# Side-chain chemistry of a minibinder against a ribosomal subunit interface protein

Our target was the ribosomal subunit interface protein from Betaproteobacteria.

Target sequence: MKIDIRSQGITVSDDLREHIERCVNFGLDWAEHDVDRIVVSLSDINGPRGGNDKRCHLRIPLSRMRDVVIEEVACDLQAAIAHAVDRAAGSLERSLSRQREFGPTPVFSAEE

Starting binder sequence: DEEKEEVLAALSPRARRAFRRFLEKLEAPGRAIAQALYPEDTEASDRRLFRYLRRMALRFLRFQGVRDVTPEDLDRIARVAFRRVKRERRAQ

Nothing here was measured: the structures and the effects on binding were all a prediction model's guesses, presumably reasonable ones.

## Around the target's F26 and W30

We begin with M56H, in the binder's third helix, which was predicted to weaken binding relative to the starting design, our baseline. Methionine lay against the target's F26 and G27. Histidine did too, adding a hydrogen bond to target D86, but binder R21 lost its salt bridges and binder K25 left F26. This spot probably preferred a flexible, nonpolar side chain.

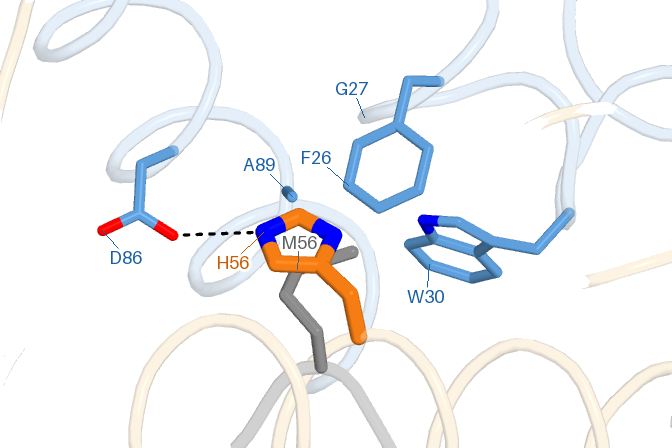
M56H, with the old side chain in gray, the new one in orange, and target residues including F26, G27 and D86 in blue. Throughout, dashed lines are the polar contacts of just the one model drawn; the text counts only contacts that most of the models share.

Over on the second helix, P29K underperformed in silico. Proline touched the target's R22 and F26; lysine kept F26 but traded R22 for N25, and binder R21 again lost its salt bridges. A positive charge may have been unwelcome so near the target's arginine.

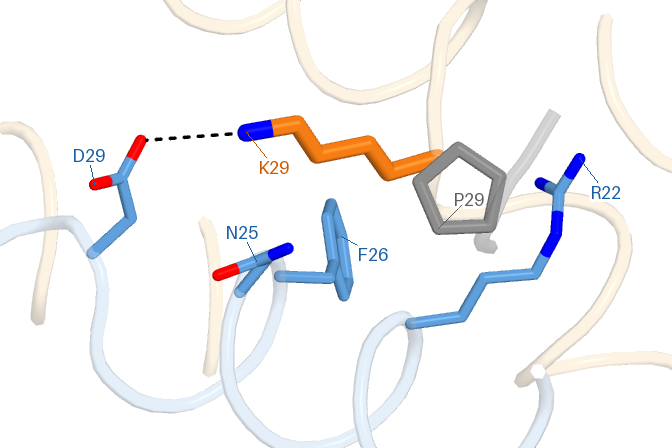
P29K beside target R22, N25, F26 and D29.

With A36S and F60W together, predicted affinity decreased. Binder position 36 only grazed the target as either residue. F60 had reached the target's F26, D29 and W30, whereas tryptophan met only W30, and binder R21's salt bridges disappeared. Perhaps the larger ring fitted poorly, though we can't separate the changes.

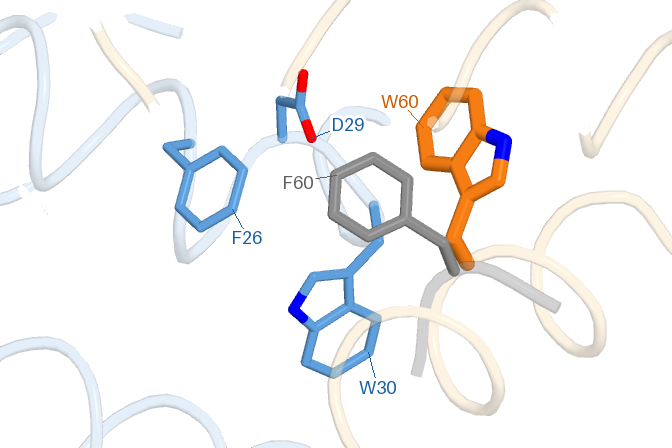
F60W with target F26, D29 and W30.

## The acidic residues flanking the aromatics

R59E, on the third helix, was predicted to bind far worse. Look at what arginine had been doing: it rested against the target's W30, A89 and E93 and formed salt bridges with D86 and E93. The variant had no reliable placement on the target, plausibly because glutamate both repelled those acids and covered less of W30.

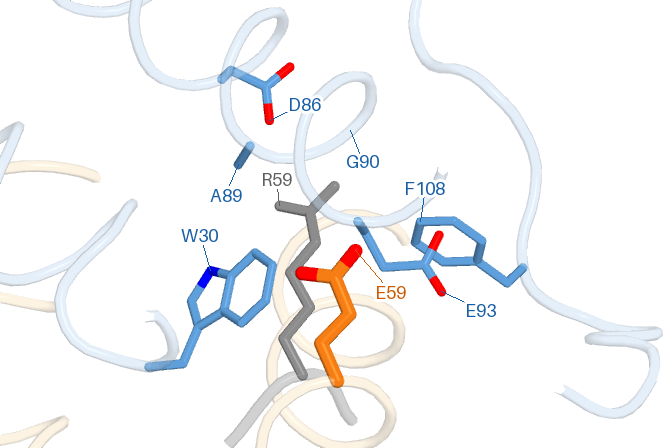
R59E among target W30, D86, A89 and E93.

The pair R21H and R55F was predicted to be deleterious. Binder R21's salt bridges to target D29 and E32 gave way to a hydrogen bond with D29. Binder R55 had paired with target D86, but phenylalanine found no lasting partner, and binder R59 lost its bridge to D86 too. Poorer charge pairing at either site could explain the result.

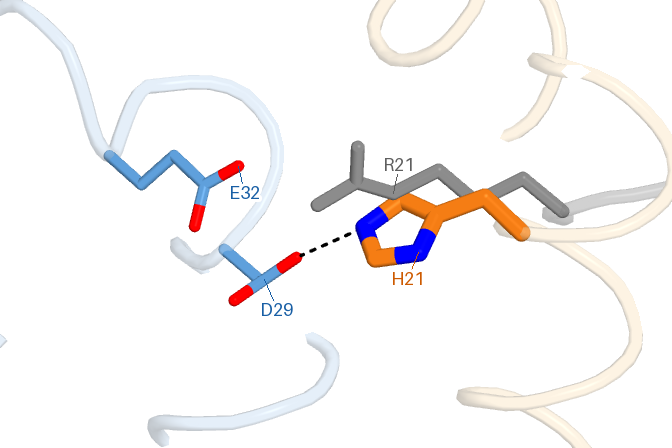
R21H near target D29 and E32.

Next came R59E with F63W, and predicted affinity decreased sharply. Binder F63 had sat against the target's W30, E93 and L96, but this complex was too uncertain to read new contacts from. Since R59E alone had fared similarly, we learned little about the tryptophan.

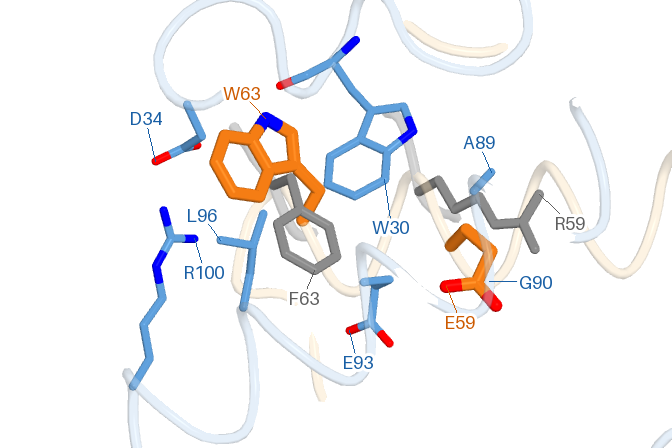
F63W and R59E with target W30, A89, E93 and L96.

## The nonpolar surface and its edges

The variant carrying L37F and R67Y was predicted to weaken binding greatly. Binder L37, on the second helix, had nestled against the target's A82 and H83, while R67, in a binder loop, had no consistent partner. No dependable arrangement emerged. Crowding by the ring at 37 was a possible cause, but neither change was tested alone.

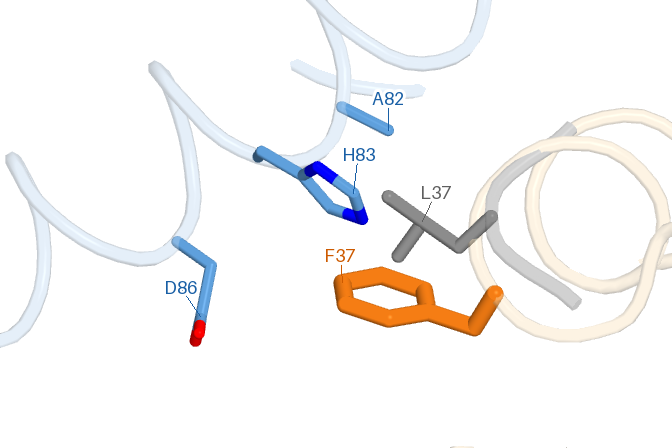
L37F beside target A82, H83 and D86.

A32S with M56D underperformed badly in silico. Binder A32, on the second helix, had only brushed target R22, whereas M56 had covered target F26 and G27. The variant's position was uncertain, but I'd suspect the aspartate: burying a charge against a nonpolar surface is costly, and polar histidine had also fared worse there.

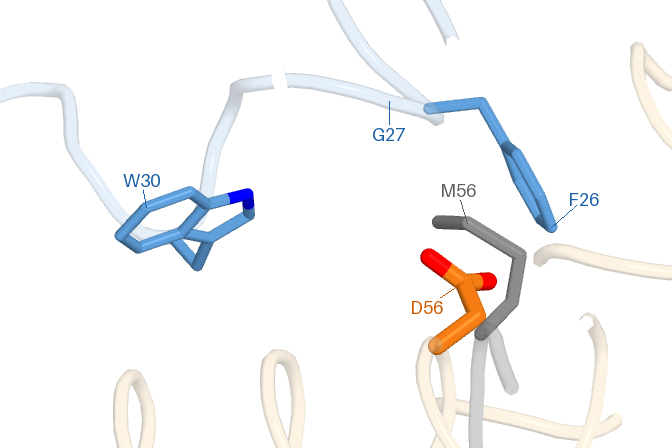
M56D with target F26, G27 and W30.

Combining G30W and R62A was predicted to be strongly deleterious. Binder G30, on the second helix, had skimmed target F26, and R62, on the third, had made a salt bridge to target E93 and a hydrogen bond to S97. The new complex could not be trusted. Added bulk, lost polar contacts or both might have been responsible.

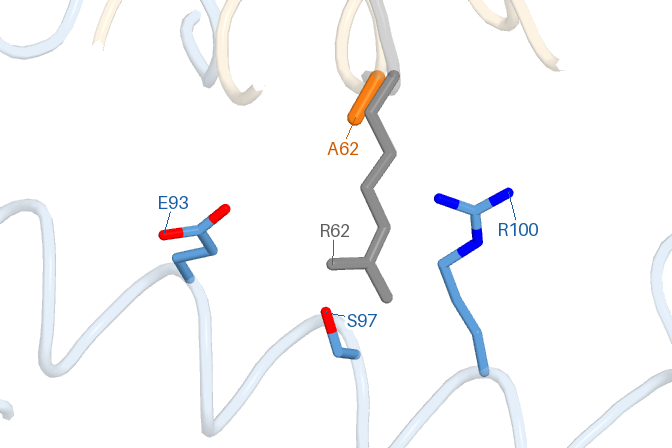
R62A, overlaid on the baseline's pose, with target E93, S97 and R100.

L37Y plus F63W was predicted to bind much worse. Tyrosine kept the target's A82 and H83 and gained a hydrogen bond to D86; tryptophan kept target W30 and L96 and exchanged E93 for R100. But notice the middle of the interface: binder I33 lost target C23, and binder F60 lost target F26 and D29. Bulk at the edges may have lifted the center away.

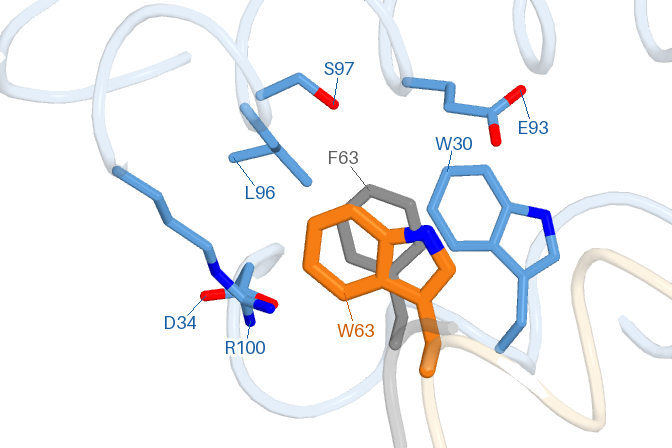
F63W among target W30, E93, L96 and R100.

F60L, on its own, decreased predicted affinity. Phenylalanine had spanned the target's F26, D29 and W30, and leucine held none of them steadily. Binder R21's salt bridges went too, as did binder R62's hydrogen bond. Being hydrophobic apparently wasn't enough without the ring's reach.

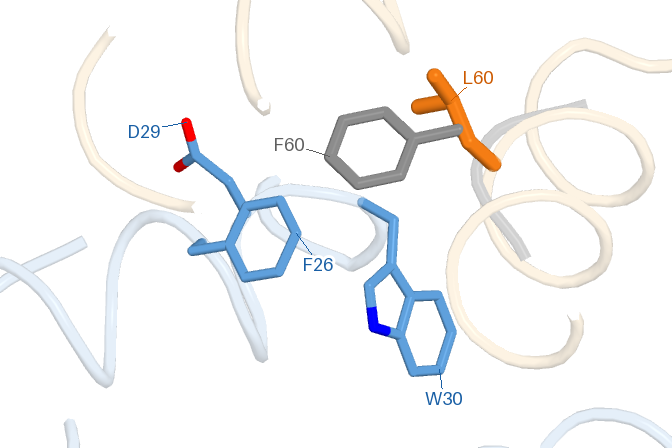
F60L with target F26, D29 and W30.

Back at binder position 37, L37E was predicted to weaken binding. Glutamate preserved leucine's contacts with target A82 and H83 and added a hydrogen bond to the H83 backbone. The contacts therefore didn't explain the loss, although stripping water from a carboxylate might have contributed.

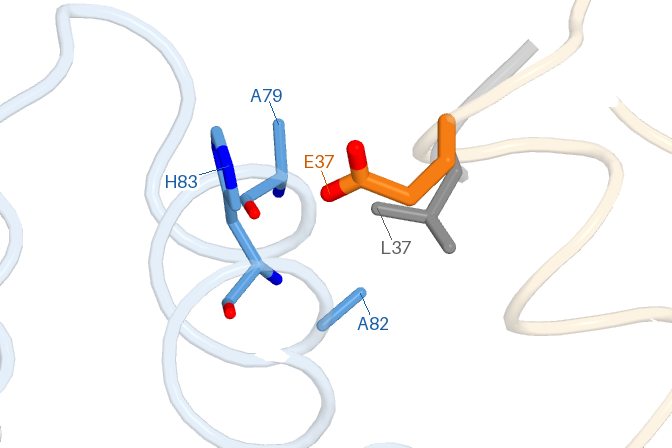
L37E beside target A79, A82 and H83.

## The target's D29 and F26, facing the second helix

K25E underperformed the baseline in silico. The binder's lysine had leaned on target F26 and formed a salt bridge with D29. Glutamate still touched F26 but set a negative charge beside D29, and binder F60 lost contact with both. Repulsion probably disturbed the neighboring packing.

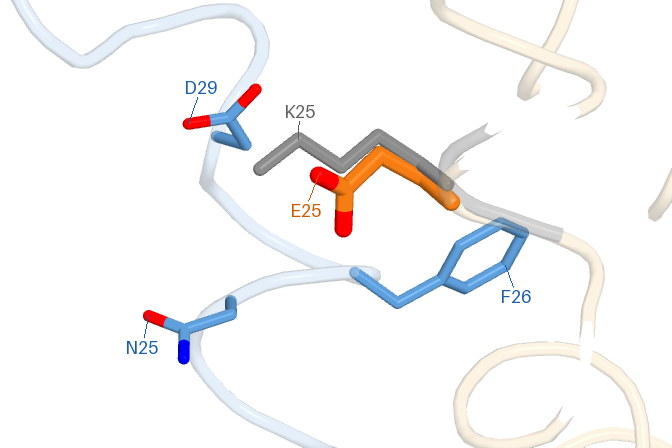
K25E near target N25, F26 and D29.

With F22D, predicted affinity decreased steeply. The binder's phenylalanine had met the ring of target F26, and with aspartate no convincing complex appeared. Replacing an aromatic partner with a short, charged group likely undermined the hydrophobic cluster around F26.

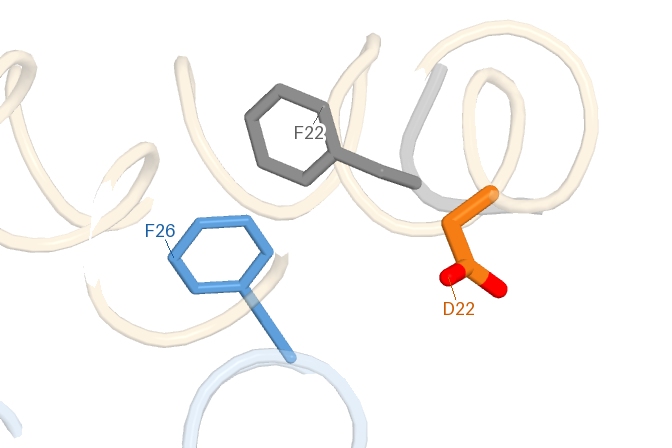
F22D with target F26.

## Between the target's helices

R59Q was predicted to be highly deleterious. Arginine's contacts with target W30, A89, D86 and E93 gave way to a complex too uncertain to interpret. Glutamine is neutral, so repulsion could not be the whole story at this position. Lost salt bridges or reduced packing remained candidates.

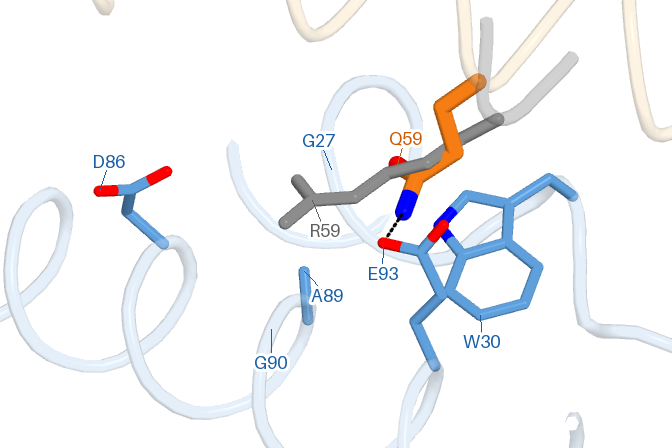
R59Q among target W30, D86, A89 and E93.

P29N with R59Y was predicted to strengthen binding greatly, and this variant replaced the starting design as the baseline. Asparagine retained proline's contacts with target R22 and F26. Tyrosine lay against target W30, A89 and E93 without arginine's salt bridges, while binder F60 lost target F26 and binder R62 lost its hydrogen bond to target S97.

So the contacts alone didn't account for the gain. Tyrosine, like arginine, offers a broad, flat group at some reach, which may have suited W30 better than glutamate or glutamine did. Removing a proline might also have eased the second helix, although lysine there hadn't helped. We can't credit either change alone.

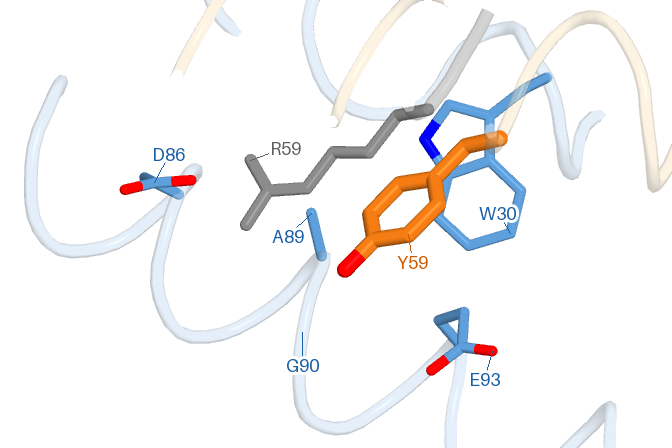
R59Y among target W30, D86, A89 and E93.

On that baseline, I33M increased predicted affinity and was kept as well. Isoleucine, on the binder's second helix, had touched the target's R22, C23 and F26. Methionine gave up R22 but stretched across to A82, V85 and D86 on the other target helix. Meanwhile, binder N29, A32 and L37 picked up target N25, R22 and D86, respectively. The longer, unbranched chain seemed to fill the groove more completely.

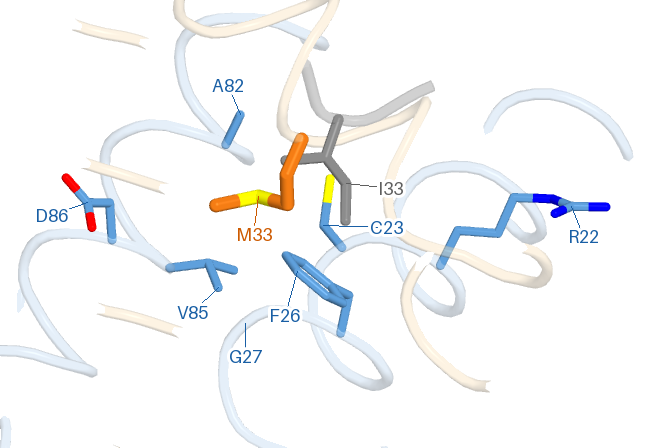
I33M with target C23, F26, A82, V85 and D86.

## The interface as a whole

The best design carried P29N, I33M and R59Y, and was predicted to bind far better than the start.

Its sequence: DEEKEEVLAALSPRARRAFRRFLEKLEANGRAMAQALYPEDTEASDRRLFRYLRRMALYFLRFQGVRDVTPEDLDRIARVAFRRVKRERRAQ

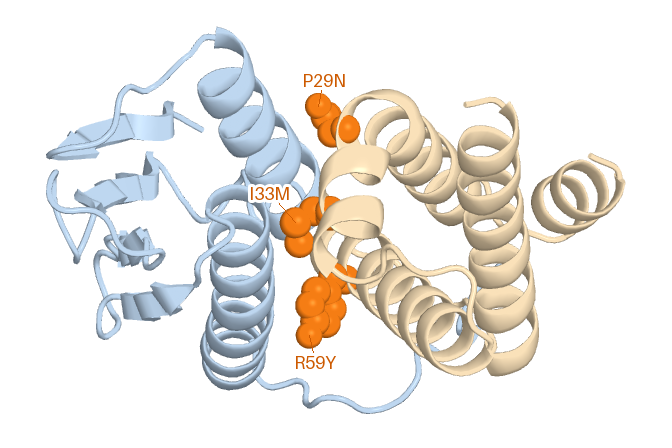
The final complex, with the target in pale blue, the binder in pale orange, and the side chains changed by P29N, I33M and R59Y as orange spheres.

So what did this target want? The predictions favored nonpolar cover for its F26 and W30. Binder F22, L26, M33, Y52, L53 and M56 surrounded the former, while Y59, F60 and F63 met the latter. Shape appeared to matter: the preferred binder residues were a flexible methionine at 33, leucine at 37, phenylalanine at 60, and tyrosine at 59 together with asparagine at 29.

Around that center, the predictions favored positive side chains facing the target's acids: binder R21 and K25 at D29, R55 at D86, and R62 at E93. Of those, only K25 was changed in isolation.

They disfavored acids at binder positions 22, 25, 37 and 59, lysine at 29, glutamine at 59, and polar replacements at 56. Large rings at 30, 37 and 63, and tryptophan at 60, also looked risky, though all came in paired changes. And an extra hydrogen bond was no guarantee: variants that gained one at 37 or 56 were still predicted to bind worse.